Interviewer: The target is a DUF4160 domain-containing protein: MPEISRFYGIVIKMFFKPKEHEPSHIHALYGEYVGIFDLQSMEMTEGDLPKKAQELIKEWLYKNQEELLKMWETQKLRKLPPL

The starting binder is a nanobody: EVQLVESGGGVVQPGGSLRLSCAASGFTISNQAMYWYRQAAGIERELIASIFFKGIISYVKSVKGRFTISRDNSENTMYLQMNSLRAEDTGLYYCAKRPISRRGGWMIIEEGKMYWGQGTLVTVSS

The predicted pose of the binder on its target:
């Protein structure tokens, strides 16, 4: 699973898109915590990340949403700048 | 074993209403995200509504304001209330979830196929 970005102890990863029409998303890891964030809404769909980590991730998603959606659709994943 | 069973589909006239049910077994719906998809003939399944595990709800533009997703945790069942139905809402409706497991209280999100029900057919015709 490629690492897309890393900032403030948070690691952002994107899995390759499955054939099953899974909603576009990223994984965020913070220490032992993990969360899934929906790329369209930029909300955490599943996970137990601390609220402050969620806020930082949402800020980063807001800045990078268009490129993340493009990477999801093309499956050409690359690293993006940290917050 | 995870199972999802949709019901409540049928034939209705434009402007009518239907309520779909998704009965879940093998997991507890209150702590996972759940999704409704639909598939018209000849096109790919499309996501139409989501209820996230913390209760955040999301709809696609074409159904927002007409469809309402909800869940009853005591019956382990998700619902889709569909109002003001249109011909373009015709299709096979599926509920779905991600392959999630828990180990020692930790949520583990596994790569893999979504779990799907068999679908329930909705036909909107005059």
């Amino acid at each position: 699973m490629p690492e897309i970005s890393r900032f403030y102890g948070i690691v952002i990863k994107m899995f390759f898109k499955p054939k099953e029409h899974e909603p576009s998303h990223i994984h965020a890891l913070y220490g032992e915590y993990v969360g899934i964030f929906d790329l369209q809404s930029m909300e955490m769909t599943e996970g137990d990340l601390p609220k402050k980590a969620q806020e930082l991730i949402k800020e980063w998603l807001y800045k990078n949403q268009e490129e993340l959606l493009k990477m999801w659709e093309t499956q050409k994943l690359r690293k993006l700048p940290p917050l | 074993e995870v199972q999802l069973v949709e019901s409540g589909g049928g034939v209705v006239q434009p402007g009518g209403s239907l309520r779909l049910s998704c009965a879940a077994s093998g997991f507890t719906i209150s702590n996972q995200a759940m999704y409704w998809y639909r598939q018209a003939a000849g096109i790919e399944r499309e996501l139409i509504a989501s209820i996230f595990f913390k209760g955040i709800i999301s709809y696609v533009k074409s159904v927002k304001g007409r469809f309402t997703i909800s869940r009853d945790n005591s019956e382990n069942t998700m619902y889709l209330q569909m109002n003001s139905l249109r011909a373009e809402d015709t299709g096979l409706y599926y509920c779905a979830k991600r392959p999630i497991s828990r180990r020692g209280g930790w949520m583990i999100i596994e790569e893999g196929k979504m779990y799907w029900g068999q679908g329930t057919l909705v036909t909107v015709s005059s």

Where do they meet?

Designer: On a largely acidic surface of target strands and loops, including H21 to H27, E32 to D38, and S41 to D48. All three binder CDRs and some framework residues take part. Numbering is sequential along each chain, not by an antibody scheme. All structures and outcomes here are computed rather than measured.

Interviewer: M107Y changes a CDR3 methionine that rests against target V34, E46 and G47. Is this variant a worse binder than the start?

Designer: Yes, it is predicted to bind worse, so the start stays. No reliable pose emerges, leaving no contacts to explain why tyrosine fares poorly in this sequence.

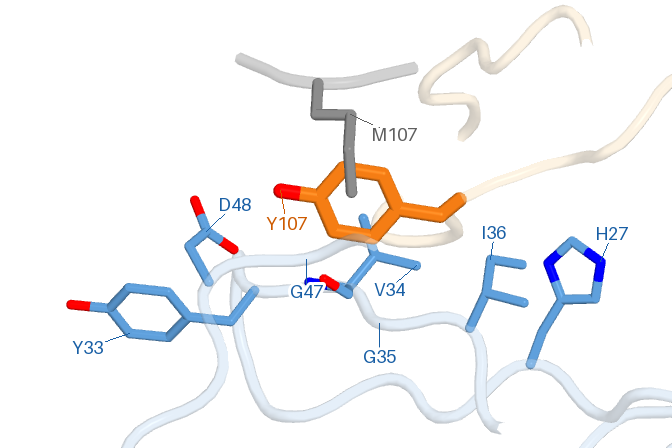
M107Y near target V34, G47 and D48, with the old side chain gray, the new one orange and target residues blue. These views use one predicted model apiece and draw its polar contacts as dashes; the text goes by what most predictions agree on, which may be fewer bonds.

Interviewer: In CDR1, Y35 lies against target P23. What does Y35W do to binding?

Designer: It weakens predicted binding, and Y35 stays. The variant's placement is uncertain. Aromatic rings often pack well on proline, but the larger indole may not fit here.

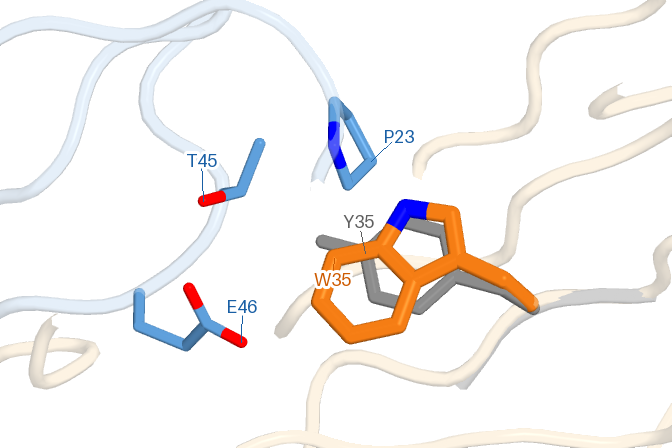
Y35W with target P23, T45 and E46.

Interviewer: In CDR2, F52 covers target D38, E43 and T45, while F53 touches E46 and shares a backbone hydrogen bond with T45. Is F52L with F53Y beneficial, detrimental or neutral?

Designer: Detrimental, by prediction, so neither is kept. Leucine may cover less surface, but with two mutations and no dependable pose, neither can be singled out.

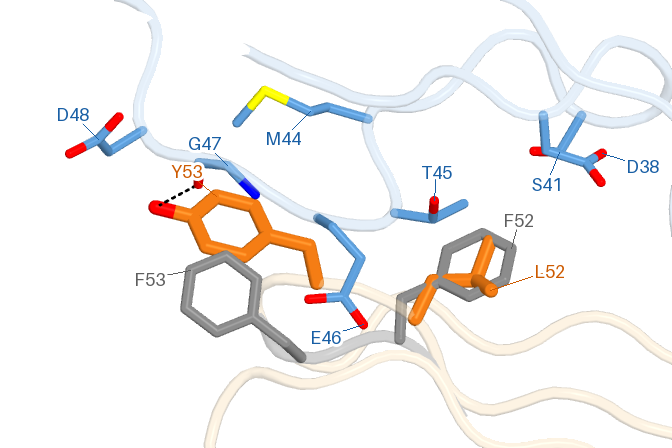
F52L and F53Y with target D38, T45 and E46.

Interviewer: I109 in CDR3 sits on target H27 and I36. How does binding shift, if at all, with I109R?

Designer: It shifts downward in the prediction, and I109 remains. The complex is too uncertain to read, though a long, charged side chain plausibly suits the nonpolar target I36 poorly.

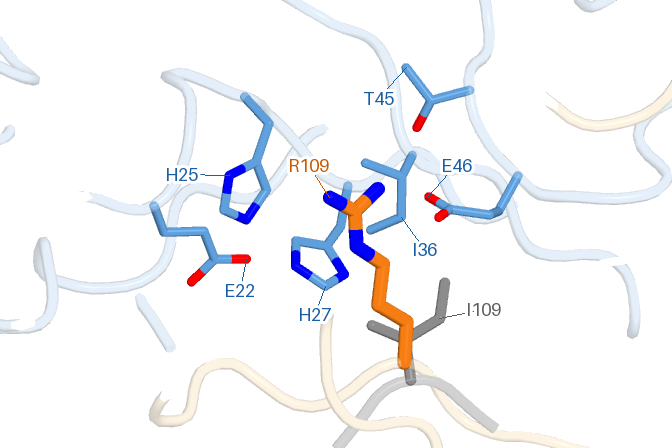
I109R with target H25, H27 and I36.

Interviewer: W106, also in CDR3, leans on target E32. With W106R, would the binder hold on more firmly?

Designer: Yes, it is expected to, and this becomes the best design so far. R106 still touches target E32, and binder A33, R98 and I109 gain packing on target T45, I36 and V34, respectively. A positive side chain probably complements the glutamate better than tryptophan does.

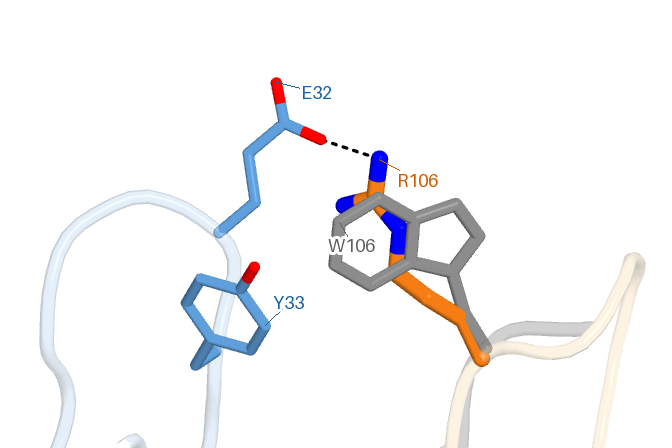
W106R beside target E32 and Y33.

Interviewer: Binder F53 now spans target M44 to G47. R98, in CDR3, forms a salt bridge with target E22, hydrogen bonds to H25 and the P23 backbone, and touches I36. Does F53H with R98N make a worse binder?

Designer: Yes, it is predicted to bind far worse, and both are dropped. There is no trustworthy pose. Losing the arginine's polar network is a plausible cause, but this pair cannot separate the effects.

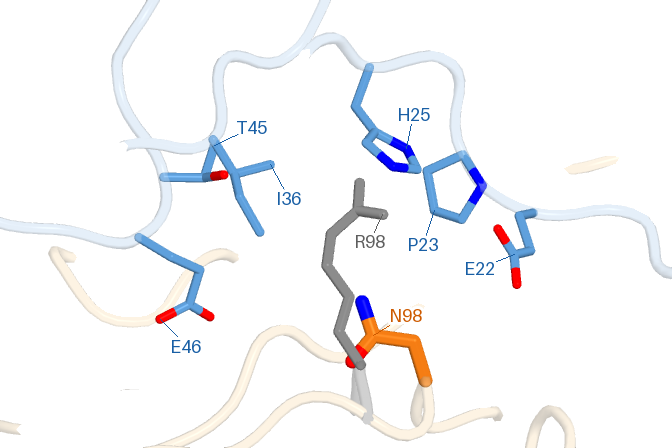
R98N with target E22, P23, H25 and I36.

Interviewer: What does F53K do alone, replacing the ring that lies along target M44 to G47?

Designer: It weakens modelled binding, so F53 stays. The lysine finds no lasting partner, despite the acidic surface. Binder A33 loses its hydrogen bond to target E46, and binder E111 gains one to target H25 but nears the like charge of E22. The ring may help seat the surrounding interface.

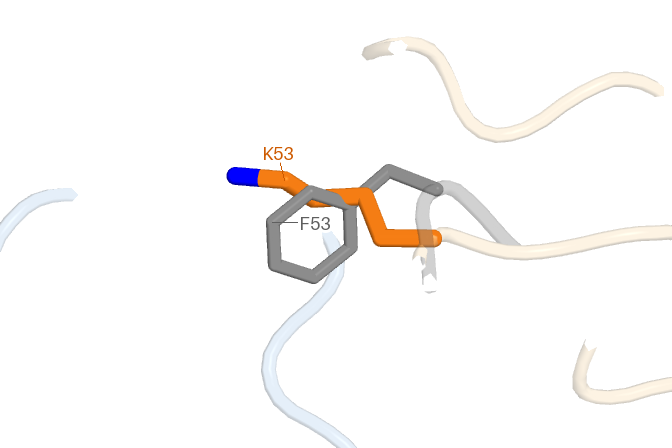
F53K, with no target residue close enough to be drawn.

Interviewer: In CDR2, I56 touches target E43, while S58 has no consistent contact. Which label fits I56T with S58L: beneficial, detrimental or neutral?

Designer: Beneficial, as computed, and both join R106 in the best design so far. T56 makes no regular contact, while L58 settles against target S41. That packing may outweigh the loss at E43, although neither mutation is tested alone.

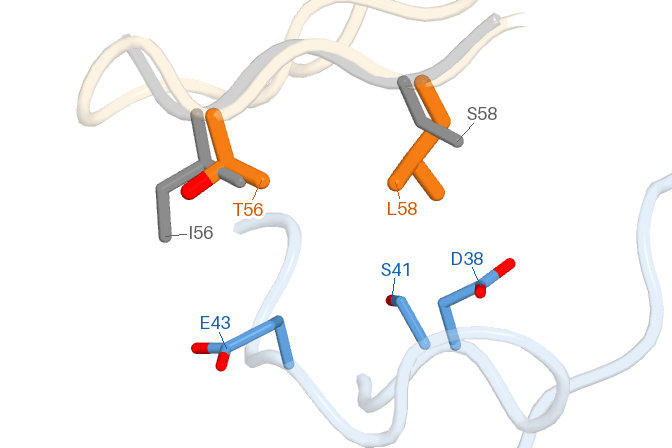
I56T and S58L with target D38, S41 and E43.

Interviewer: A33 in CDR1 touches target T45, and its backbone hydrogen bonds to E46. Which way, if either, does A33N move binding?

Designer: Sharply downward, in the prediction, so A33 is retained. The binder adopts a different pose, with N33 packing and hydrogen bonding at target Y62. The original site probably has little room beyond a methyl group.

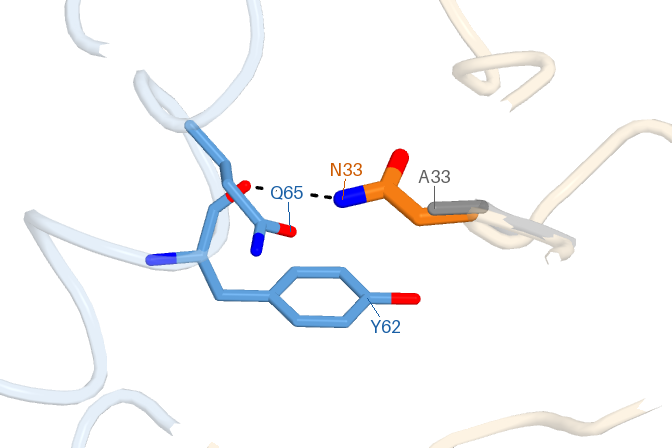
A33N with target Y62 and Q65.

Interviewer: Binder F53 currently contacts target M44, T45 and E46. Would F53L give a firmer hold?

Designer: No, the predicted hold is less firm, and phenylalanine stays. L53 keeps the backbone bond to target T45 and contact with E46, but no longer packs against M44 or T45. Hydrophobicity alone seems insufficient without the broad ring.

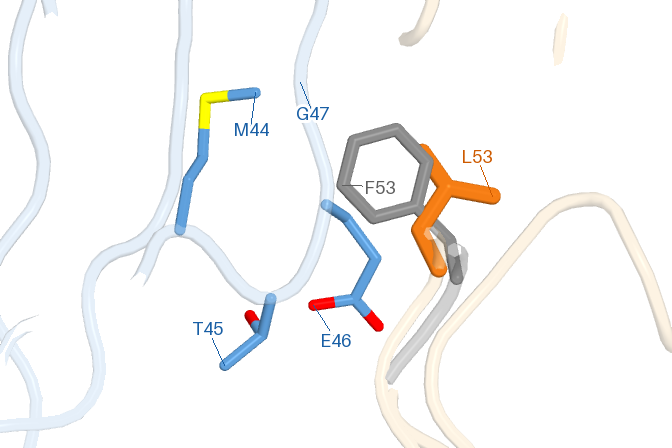
F53L with target M44, T45, E46 and G47.

Interviewer: Binder R98 now forms salt bridges with target E22 and E46, alongside its contacts with P23, H25 and I36. Is the binder worse after R98H?

Designer: Yes, far worse by prediction, so R98 remains. No clear pose results. Histidine is shorter and mostly neutral, so it probably cannot replace arginine's reach or charge.

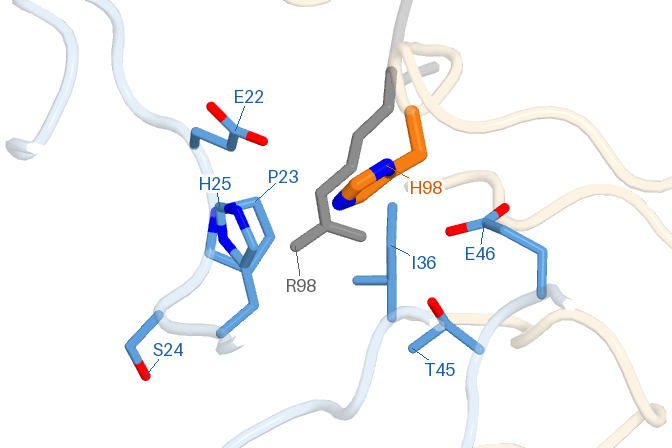
R98H with target E22, P23, H25 and E46.

Interviewer: In the best design so far, M107 touches target V34, G35, E46 and G47. What does M107Y do in this background?

Designer: It strengthens predicted binding and is carried forward. Y107 lies against target G47 and D48, and its backbone hydrogen bonds to D48. Binder G112 gains a backbone bond to target K19, while some packing at target E20 and E22 is lost. The same mutation ranks worse in the starting sequence, so its value appears to depend on context. Neighbouring R106 may help, but binder positions 56 and 58 differ too.

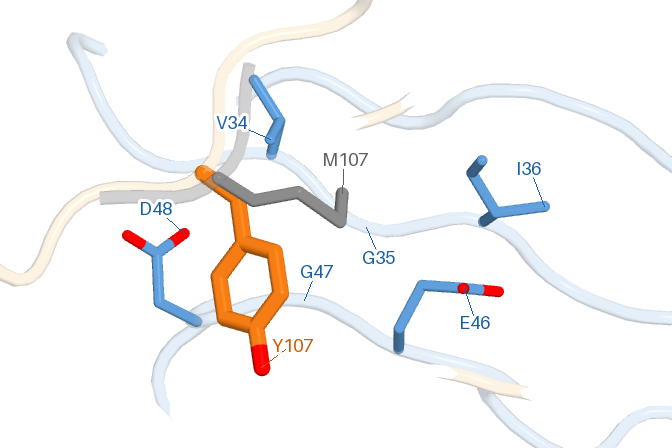
M107Y with target V34, G47 and D48.

Interviewer: M114 in CDR3 rests on target E22. Would you call M114F beneficial, detrimental or neutral?

Designer: Neutral, as modelled, so M114 stays. F114 touches target E22 and P23, but binder R98 loses its bond to the P23 backbone, and binder I100 loses contact with target I36. The gain and losses may cancel.

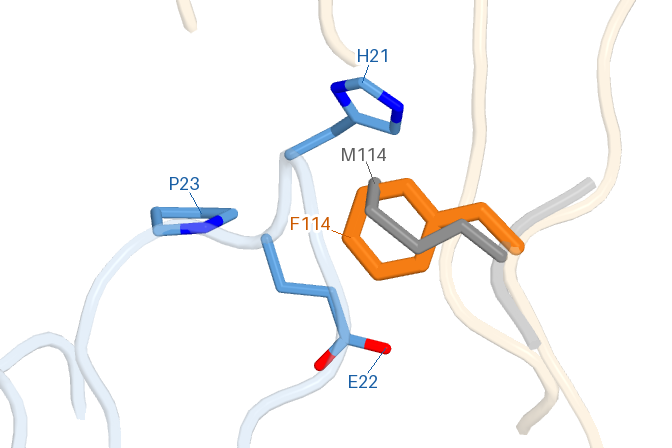
M114F with target H21, E22 and P23.

Interviewer: Binder A33 still sits against target T45 and bonds to E46. Does binding shift with A33R?

Designer: Predicted binding falls steeply, and alanine stays. No pose is convincing. As with asparagine, size is the likely problem, even with a charge that complements target E46.

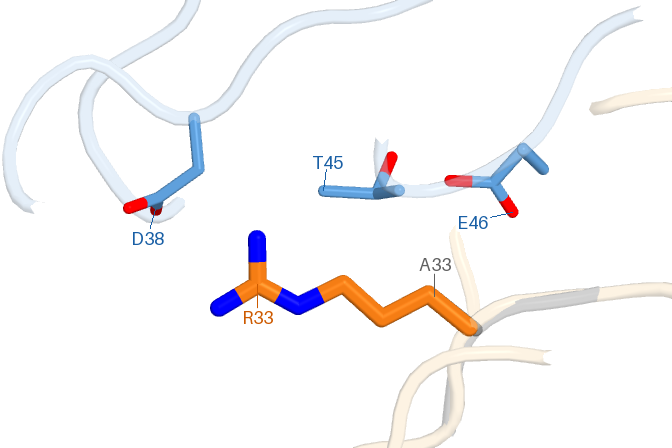
A33R with target D38, T45 and E46.

Interviewer: Q32 in CDR1 only grazes target E46. Would the binder grip more firmly with Q32Y?

Designer: Yes, more firmly by prediction, making this the best design so far. Y32 merely brushes target T45 and E46. Binder Y107 gains packing on E46, while binder G112 loses its bond to target K19. These contacts do not clearly explain the improvement.

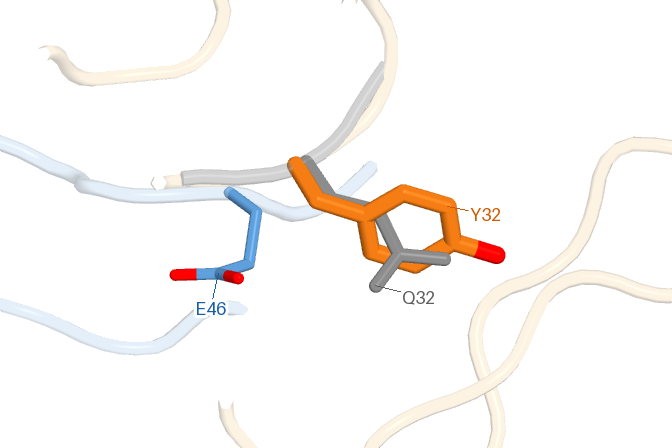
Q32Y beside target E46.

Interviewer: Binder R98 retains its salt bridge to target E22, hydrogen bonds to P23 and H25, and contact with I36. Is the binder worse with R98N alone?

Designer: Yes, it is expected to bind far worse, so R98 is kept. The pose is unresolved, but the loss needs no accompanying change at binder position 53. Like histidine, asparagine probably lacks the necessary length and charge.

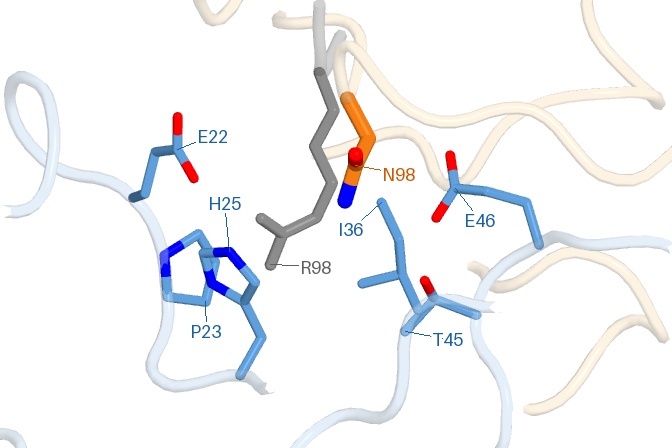
R98N with target E22, P23, H25 and I36.

Interviewer: Which variant ranks highest overall?

Designer: The one carrying Q32Y, I56T, S58L, W106R and M107Y. It ranks far above the start, with a confidently predicted interface in which R106 forms a salt bridge with target E32.

Its sequence is: EVQLVESGGGVVQPGGSLRLSCAASGFTISNYAMYWYRQAAGIERELIASIFFKGTILYVKSVKGRFTISRDNSENTMYLQMNSLRAEDTGLYYCAKRPISRRGGRYIIEEGKMYWGQGTLVTVSS

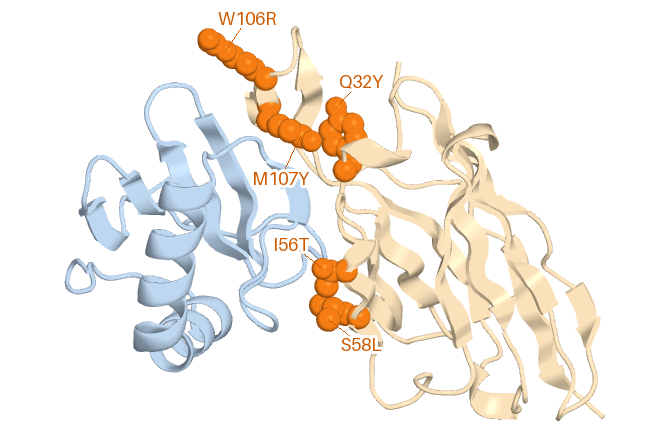
The whole final complex, with the target pale blue, the binder pale orange and side chains that differ from the start as orange spheres.

Interviewer: What does this target want from a binder?

Designer: The predictions favor arginine at binder position 98, linking target E22, P23 and H25, and at 106, facing E32. Around target T45 and E46, they favor a small alanine at binder position 33 and a phenylalanine ring at 53, both making backbone hydrogen bonds, with F52 alongside. Binder Y35 covers target P23, I109 meets target H27, and framework Y37 bonds to target H21.

They also favor binder T56 and L58 as a pair, and tyrosines at 107 and 32 once the earlier mutations are present. They disfavor enlarging binder positions 33 or 35, shortening 98, or removing the ring at 53. Positive charge suits this acidic surface only in particular places: at binder positions 33, 53 and 109, it lowers predicted binding.